Substitutions in a minibinder against a UPF0113 domain-containing protein

The target is a UPF0113 domain-containing protein from the TACK group.

Target sequence: MKAKAITNFLSGLGVPLVINPDLVIEKNGRYYLTNPVLKQIIRQDFFYAGVFLGKVKNGKFFPSFNLLTMISKKGANRIIIDKKSAWLFICGRDILVKGVIRILGPAKKNSNVLVVNEFGECLGFGKIVGNLSNKERSNDVAVQNVSDIGDFLRRER

Starting binder sequence: SEEEEERLFYEIISLMQELSDKVGISITTMMYILQGVAAELSEEGGSNIEIMRAQKEVLEQILEENQ

Folding the sequences together gives this model.
């Protein structure tokens, strides 16, 4: 299978070129980033083959914590949220307009966006559902929680 | 049980918040530590609850050592 799900996900976050799809391998719905040397060795469908990027389930791509951290450092579309919102987000809550400190990159409705704390750490990602700049509607949901580090703790064993 | 797993989850999050606030340990560092515990115990056949208890204990130890 080609790495189309990963490349679509990355393109939606404004970083279409940060992963070379020729170095992505798939095993049982899980996707890994390799290098040219490892790819030559692992033709036997063997073993752990590189950095885990995520998995596909029911046609949807679920990124790993490592992938989200990597692309946040490479300039993916992201928002910076305040401390209270960060811990609520980690617990599964949505992000209200009032919790958004900064918007970095395009913020179109229905687009994905990385969620980052004040220290620059990626906490997950969400879907933009509101106007992030409308302070008059500060209690509206701005970003729906799609995946957070609480999910990674429960699912990435 | 799912109730015990949920309780452990919130205890872990609470410890992470306390370590962040009082010690200044980054969330990224704590995630690497917790994922390492999970990987080690999963390889040994540990259950999800055993993994979460170990993760809680590691964070408790770090908090105690840094107060």
């Amino acid at each position: 299978m080609k790495a189309k799900a990963i490349t679509n996900f990355l393109s939606g976050l404004g970083v279409p070129l940060v992963i070379n799809p020729d170095l992505v391998i798939e095993k049982n719905g899980r996707y890994y980033l390799t290098n040219p040397v490892l790819k030559q060795i692992i033709r036997q469908d063997f073993f752990y083959a590189g950095v885990f990027l995520g998995k596909v389930k029911n046609g949807k791509f679920f990124p790993s914590f490592n992938l989200l951290t990597m692309i946040s450092k490479k300039g993916a579309n992201r928002i910076i949220i305040d401390k209270k919102s960060a811990w609520l987000f980690i617990c599964g809550r949505d992000i209200l307009v009032k919790g958004v400190i900064r918007i970095l990159g395009p913020a179109k409705k229905n687009s994905n966006v990385l969620v980052v704390n004040e220290f620059g750490e990626c906490l997950g990602f969400g879907k933009i559902v509101g106007n992030l700049s409308n302070k008059e509607r500060s209690n509206d949901v701005a970003v729906q929680n799609v995946s957070d580090i609480g999910d990674f703790l429960r699912r990435e064993r | 049980s799912e109730e015990e797993e949920e309780r452990l989850f919130y205890e872990i999050i609470s410890l992470m918040q306390e370590l962040s606030d009082k010690v200044g340990i980054s969330i990224t560092t704590m995630m690497y530590i917790l994922q390492g515990v999970a990987a080690e115990l999963s390889e040994e056949g540990g259950s999800n609850i055993e993994i979460m208890r170990a993760q809680k204990e590691v964070l408790e130890q770090i908090l105690e050592e840094n107060q």

All structures and binding effects described here are computed, not measured.

Trial 1. Q: Is the p.Gln35Leu variant of the starting binder worth pursuing for binding? A: No, it is predicted to bind far worse. Gln35, on helix 2, hydrogen-bonds to target Glu156, which a leucine side chain cannot do. Losing that bond may be the cause, but the variant has no reliable pose to inspect. The starting design remains the parent, the best design so far.

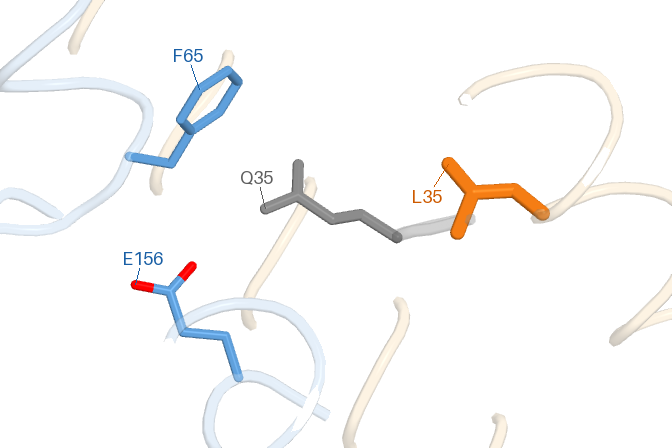
Close-up of p.Gln35Leu laid onto the parent's pose, with the old side chain gray, the new one orange, and target Phe65 and Glu156 blue. These views use one predicted model apiece and draw its polar contacts as dashes; the description keeps to bonds found in a majority of the models.

Trial 2. Q: What does p.Ile13Arg/p.Ser42Asn do to binding? A: It severely impairs predicted binding and is dropped. In the parent, Ile13 on helix 1 rests against target Trp87, while Ser42 on helix 2 only grazes target Arg157. The variant cannot be placed with confidence. A charge forced into a hydrophobic contact is the likelier problem, though neither substitution is tested alone.

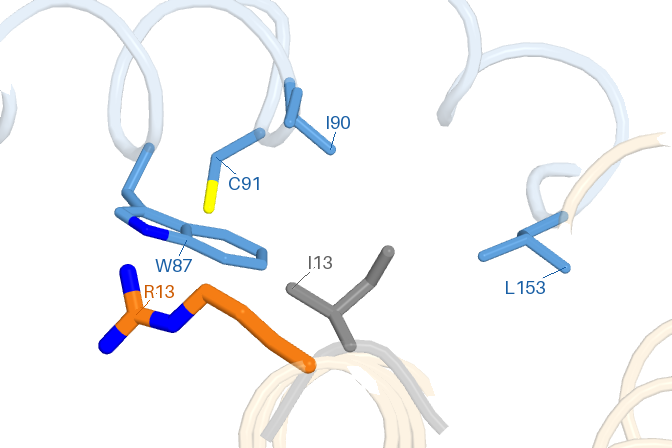
Close-up of p.Ile13Arg with target Trp87, Ile90, Cys91 and Leu153.

Trial 3. Q: Is p.Ser20Gln/p.Ile27Val/p.Asn48Gln tolerated without loss of affinity? A: Yes, predicted affinity even improves, and this becomes the parent. On helix 1, Ser20 hardly reaches target Trp87, whereas Gln20 packs against it and hydrogen-bonds to it. On helix 3, Gln48 replaces asparagine's marginal contacts with packing on target Arg155 and a hydrogen bond to the backbone of target Leu153. On helix 2, Val27 keeps isoleucine's contacts with target Trp87 and Glu121 but loses Leu123, and binder Met31 leaves target Phe65. The glutamines' longer reach plausibly helps, but the credit cannot be divided.

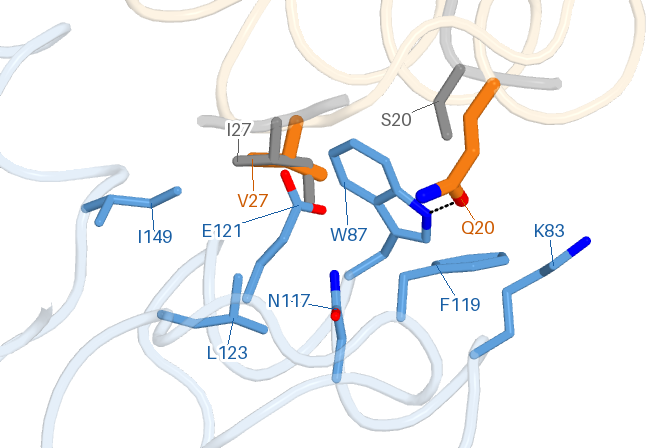
Close-up of p.Ile27Val/p.Ser20Gln with target residues including Trp87, Glu121 and Leu123.

Trial 4. Q: True or false: p.Gln35Leu/p.Ser42Arg costs the binder some binding? A: False; it gains predicted binding, and both substitutions are kept. Ser42 only brushes target Arg155, while Arg42 packs against target Glu156 and forms a salt bridge with it. Binder Tyr32 gains packing on target Phe65 and a hydrogen bond to target Asn66. In this parent, Gln35 lies against target Phe152, which Leu35 only skims. Leucine may be acceptable now because, unlike in trial 1, it removes no hydrogen bond.

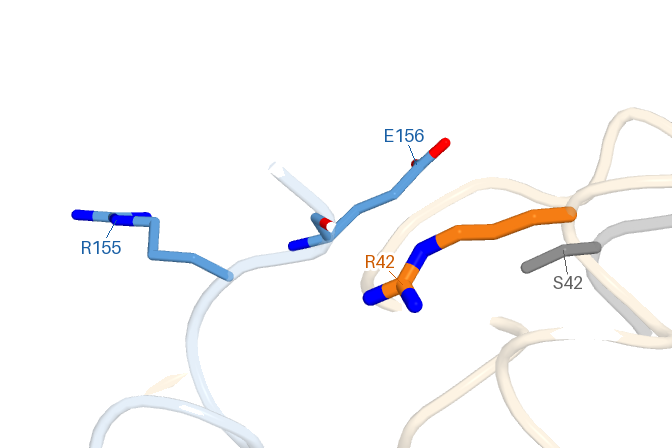
Close-up of p.Ser42Arg with target Arg155 and Glu156.

Trial 5. Q: Does the p.Phe9Tyr/p.Met31Tyr/p.Tyr32Ile variant bind less or more avidly than the parent? A: Far less avidly, by prediction, so the parent stays. Phe9 on helix 1 contacts target Cys91, Gly150, Leu153 and Arg154, and Met31 on helix 2 contacts target Phe65, Ile149, Phe152 and Leu153. Tyrosines may be too bulky or polar for these sites, and Ile32 cannot keep the hydrogen bond to target Asn66. No dependable pose emerges to distinguish these explanations.

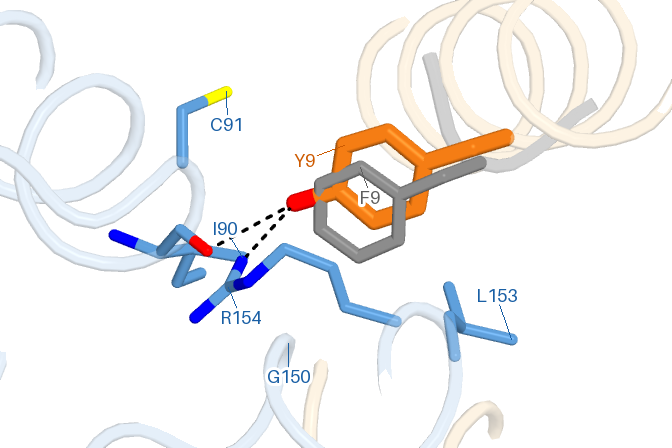
Close-up of p.Phe9Tyr with target Ile90, Cys91, Gly150, Leu153 and Arg154.

Trial 6. Q: Following p.Gln55Asp, how does the binder compare with the parent? A: Its computed binding is far worse, and it is discarded. Gln55 on helix 3 lightly touches target Leu153. Asp55 makes no lasting contact, and binder Arg42 loses its salt bridge to target Glu156. These changes do not clearly explain so large a loss.

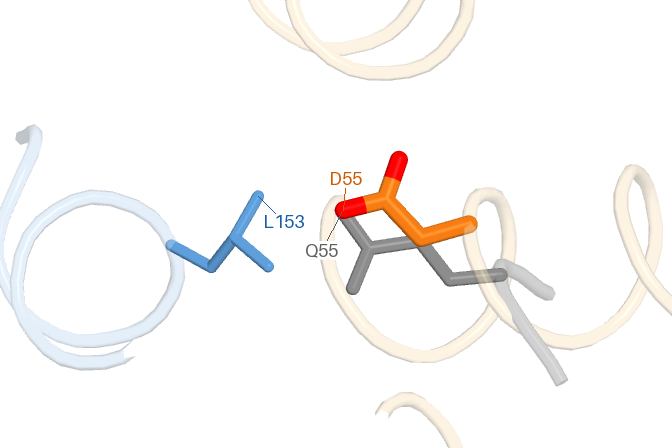
Close-up of p.Gln55Asp with target Leu153.

Trial 7. Q: Is p.Phe9Ser/p.Ser26Arg/p.Val27Thr worth pursuing for binding? A: No, predicted binding is far weaker, with no trustworthy pose. Serine removes the Phe9 ring that packs around target Leu153, arginine replaces the loop serine that hydrogen-bonds to target Glu121, and threonine adds a hydroxyl where Val27 meets target Trp87. Any of these could contribute.

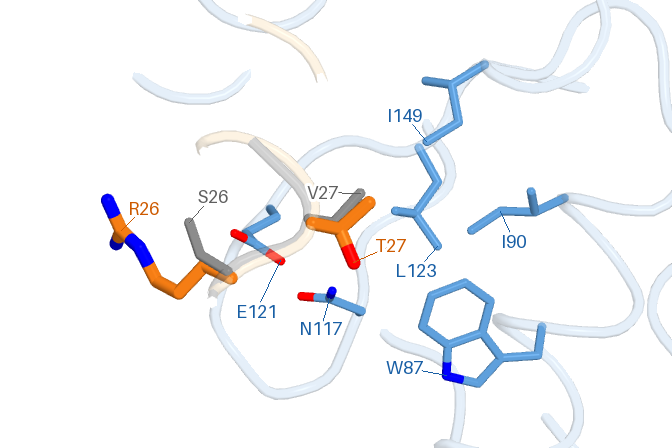
Close-up of p.Val27Thr/p.Ser26Arg with target residues including Trp87, Glu121 and Leu123.

Trial 8. Q: What does p.Gln20Ile/p.Arg42Glu/p.Val58Thr do to binding? A: It greatly impairs modelled binding, so the parent stands. The pose is uncertain, but isoleucine cannot reproduce the hydrogen bond from Gln20 to target Trp87, and Glu42 may repel target Glu156, the partner of Arg42. Val58, on helix 3, has no stable target contact to lose.

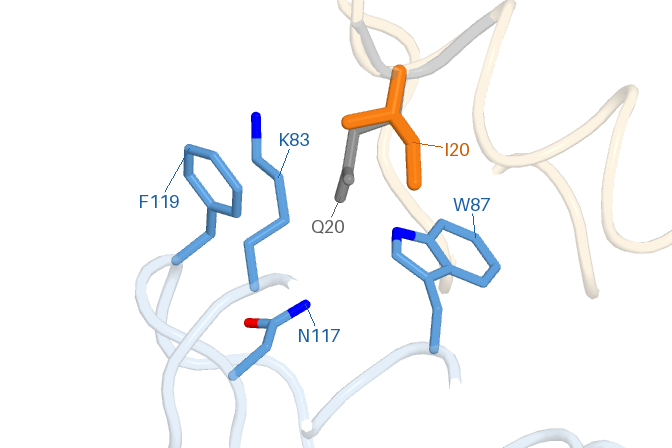
Close-up of p.Gln20Ile laid onto the parent's pose, with target Lys83, Trp87, Asn117 and Phe119.

Trial 9. Q: Is p.Val58Thr alone tolerated without loss of affinity? A: Yes, computed affinity even rises, making this the new parent. Neither valine nor threonine holds a target contact here. Elsewhere, binder Thr28 gains packing on target Glu121, while binder Arg42 loses both its packing and its salt bridge with target Glu156. The contacts offer no clear reason for the gain, but the result suggests that the other two substitutions account for the loss in trial 8.

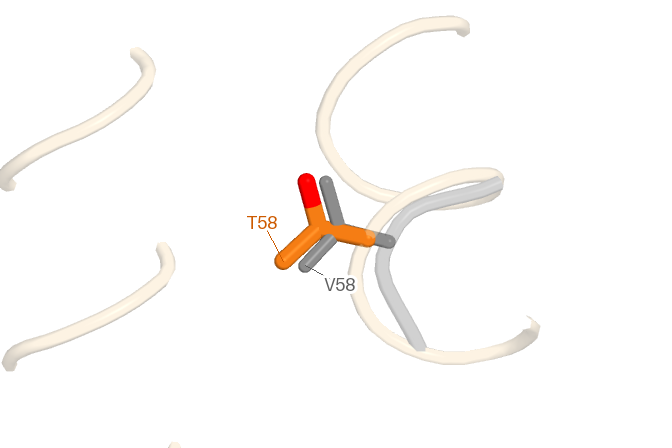
Close-up of p.Val58Thr, with no target residue near enough to draw.

Trial 10. Q: True or false: p.Glu60Gln costs the binder some binding? A: False; predicted binding is about the same, and the parent is retained. Neither side chain at this helix 3 position engages the target, which probably makes the charge dispensable. Binder Thr28 stops packing against target Glu121 at no evident cost.

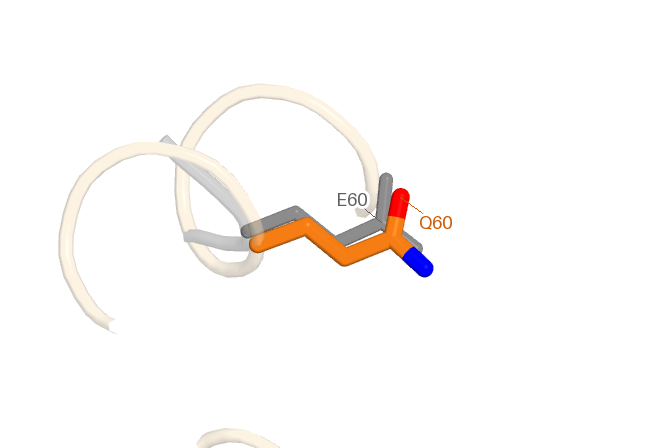
Close-up of p.Glu60Gln, with no target residue near enough to draw.

Trial 11. Q: Does the p.Leu34Met variant bind less or more avidly than the parent? A: Less avidly in the prediction, so it is not kept. Both residues pack from helix 2 onto target Leu153, but binder Leu35 loses its contact with target Phe65, and binder Thr28 its packing on target Glu121. Branched leucine may support the neighboring packing better than flexible methionine.

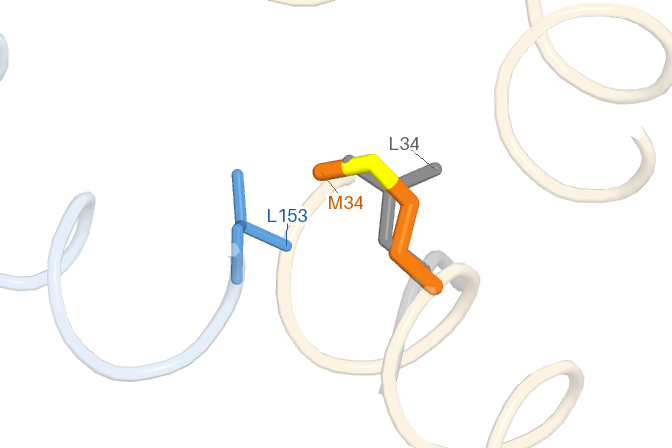
Close-up of p.Leu34Met with target Leu153.

Trial 12. Q: Following p.Ile13Val, how does the binder compare with the parent? A: It is expected to bind comparably, and the parent keeps Ile13. Valine preserves the contacts with target Trp87 and Cys91, and only the packing of binder Thr28 on target Glu121 disappears. A slightly smaller branched hydrophobic residue seems sufficient here.

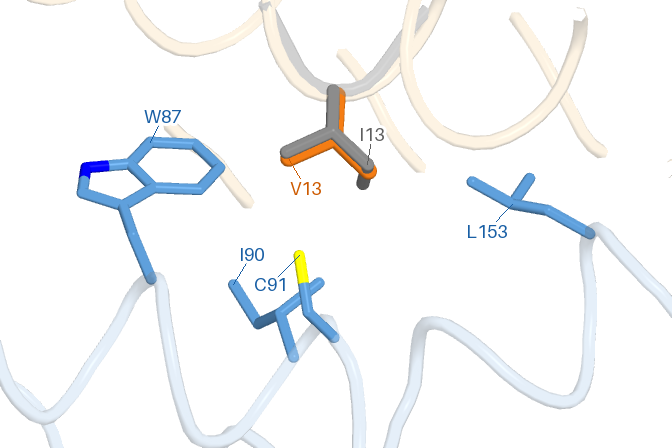
Close-up of p.Ile13Val with target Trp87, Ile90, Cys91 and Leu153.

Trial 13. Q: Is p.Phe9Met/p.Tyr32Phe/p.Met52Phe worth pursuing for binding? A: No, it is predicted to bind far worse. Met9 lacks phenylalanine's contact with target Cys91, and Phe32 stays on target Phe65 but has no hydroxyl for target Asn66. Binder Gln48 loses its hydrogen bond to target Leu153, while binder Met31 and Thr28 each lose some packing. On helix 3, Phe52 trades methionine's faint touch on target Leu153 for packing on Arg154, and binder Ile13 gains target Ile90. The added packing apparently fails to offset the combined losses.

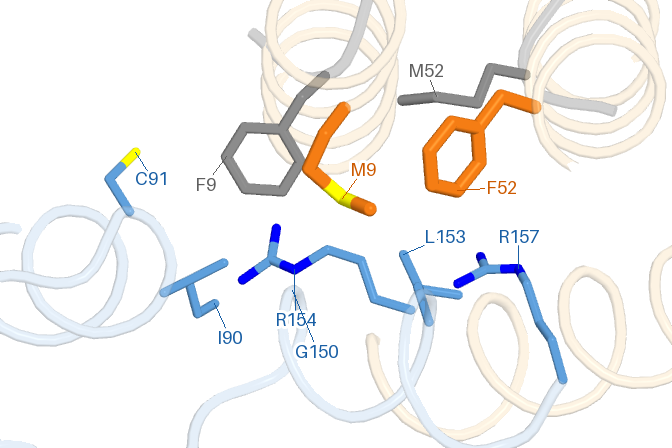
Close-up of p.Phe9Met/p.Met52Phe with target residues including Cys91, Leu153 and Arg154.

Trial 14. Q: What does p.Met31Ile do to binding? A: It sharply impairs predicted binding and is rejected. Of methionine's four target partners, isoleucine keeps Ile149 and Phe152 but loses Phe65 and Leu153. Binder Tyr32 and Leu35 also leave target Phe65, and binder Gln48 loses its hydrogen bond. Spanning this hydrophobic patch seems to take a long, unbranched side chain.

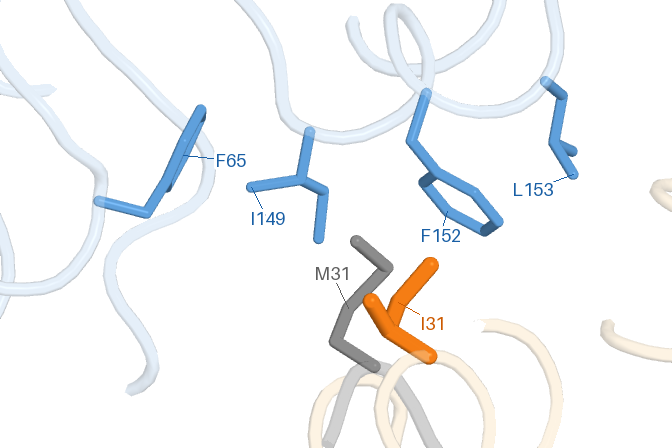
Close-up of p.Met31Ile with target Phe65, Ile149, Phe152 and Leu153.

Trial 15. Q: Is p.Gln17Leu/p.Asp21Ile/p.Val27Glu tolerated without loss of affinity? A: No, much of the predicted affinity is lost, and the parent stays. Its Gln17 and Val27 lie against target Trp87, and its Asp21, on helix 1, forms a salt bridge with target Lys83. Removing that bridge and placing a carboxylate at a hydrophobic contact are both plausible causes, but the variant's pose is too uncertain to tell.

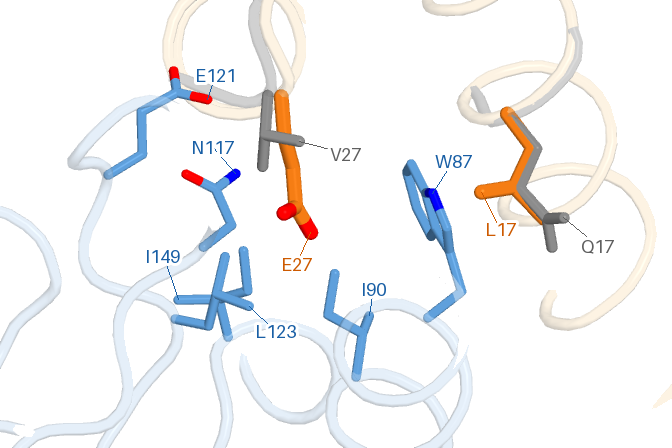
Close-up of p.Val27Glu/p.Gln17Leu laid onto the parent's pose, with target residues including Trp87 and Glu121.

Trial 16. Q: True or false: p.Ser26Gln costs the binder some binding? A: True, modelled binding falls steeply, so Ser26 stays. Serine hydrogen-bonds to target Glu121, whereas glutamine merely rests against it. A short side chain probably positions its donor better for this carboxylate than a long one does.

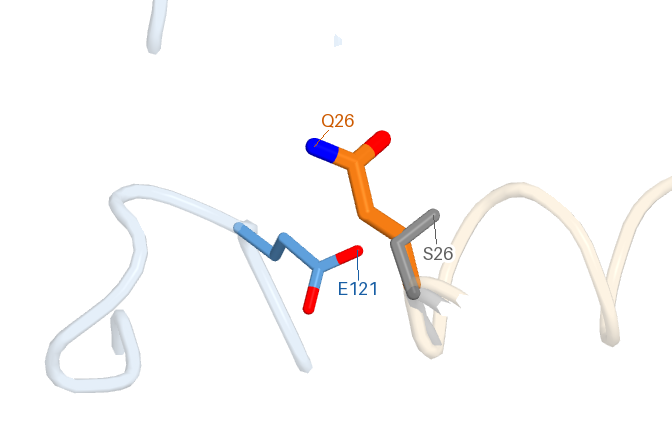
Close-up of p.Ser26Gln with target Glu121.

Trial 17. Q: Does the p.Met16Ile variant bind less or more avidly than the parent? A: Far less avidly, as computed, and it is set aside. Met16 reaches from helix 1 to target Trp87, but Ile16 makes no persistent target contact. Binder Gln20 gives up its hydrogen bond and packing with Trp87 for a contact with target Phe119, and binder Ile13 loses target Cys91. Isoleucine appears too short or too branched for this site.

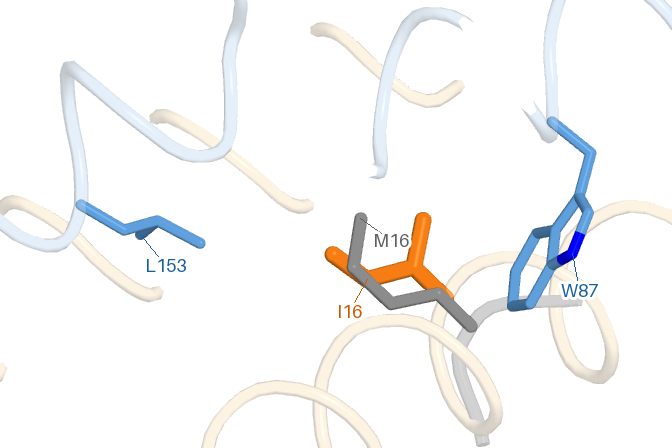
Close-up of p.Met16Ile with target Trp87 and Leu153.

Trial 18. Q: Following p.Met16Phe, how does the binder compare with the parent? A: It is predicted to bind far worse, so Met16 remains. Phenylalanine does contact target Trp87, yet binder Gln20 again loses that residue and binder Ile13 again loses target Cys91. Together with trial 17, this suggests that methionine's slim, flexible shape lets its neighbors settle onto the target.

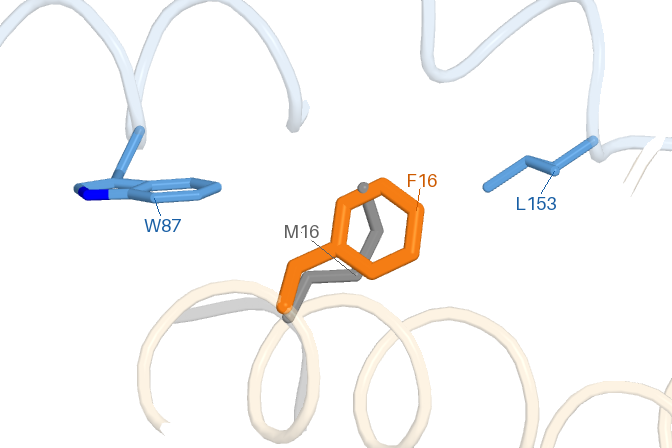
Close-up of p.Met16Phe with target Trp87 and Leu153.

Trial 19. Q: Is p.Glu5Gln/p.Ile13Val worth pursuing for binding? A: Not for binding, which is predicted to be about unchanged, so the parent stands. On helix 1, Gln5 gives up glutamate's salt bridge with target Arg155 and only grazes target Arg154. Val13 keeps target Trp87 and Cys91, and binder Thr28 loses packing as in trial 12. Since p.Ile13Val alone is also neutral, the bridge seems to add little.

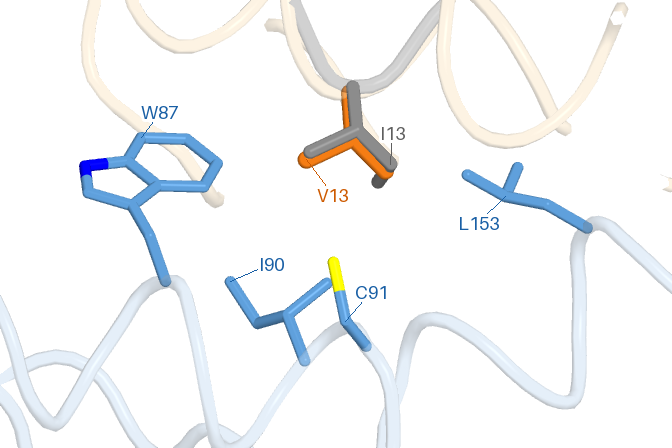
Close-up of p.Ile13Val with target Trp87, Ile90, Cys91 and Leu153.

The best design overall comes from trial 9 and is predicted to bind far better than the starting binder. It carries p.Ser20Gln/p.Ile27Val/p.Gln35Leu/p.Ser42Arg/p.Asn48Gln/p.Val58Thr.

Final binder sequence: SEEEEERLFYEIISLMQELQDKVGISVTTMMYILLGVAAELREEGGSQIEIMRAQKETLEQILEENQ

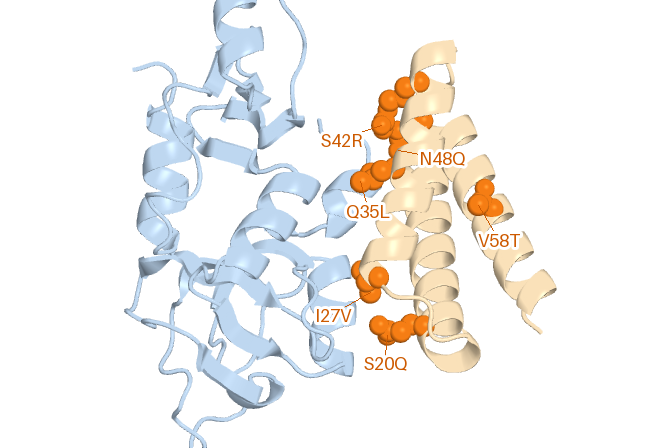
The final complex, with the target pale blue, the binder pale orange, and side chains that differ from the start as orange spheres.

The predictions favor a binder that fits two hydrophobic areas closely. Around target Trp87 and Cys91, they favor a binder with aromatic Phe9, isoleucine or valine at 13, flexible Met16, hydrogen-bonding Gln20 and nonpolar Val27. Across target Phe65, Ile149, Phe152 and Leu153, they favor the binder's unbranched Met31, supported by Tyr32 and Leu34.

The favored polar contacts join binder Ser26 and Thr28 to target Glu121, binder Tyr32 to target Asn66, binder Gln48 to the backbone of target Leu153, and binder Asp21 to target Lys83, though only Ser26 is tested alone. Salt bridges from binder positions 5 and 42 appear dispensable, while binder Gln55 and Thr58 are preferred for reasons the contacts leave unclear.

The predictions argue against branched or aromatic replacements for binder Met16 and Met31, long side chains at 26, and, on the evidence of combined substitutions only, charges at 13 or 27.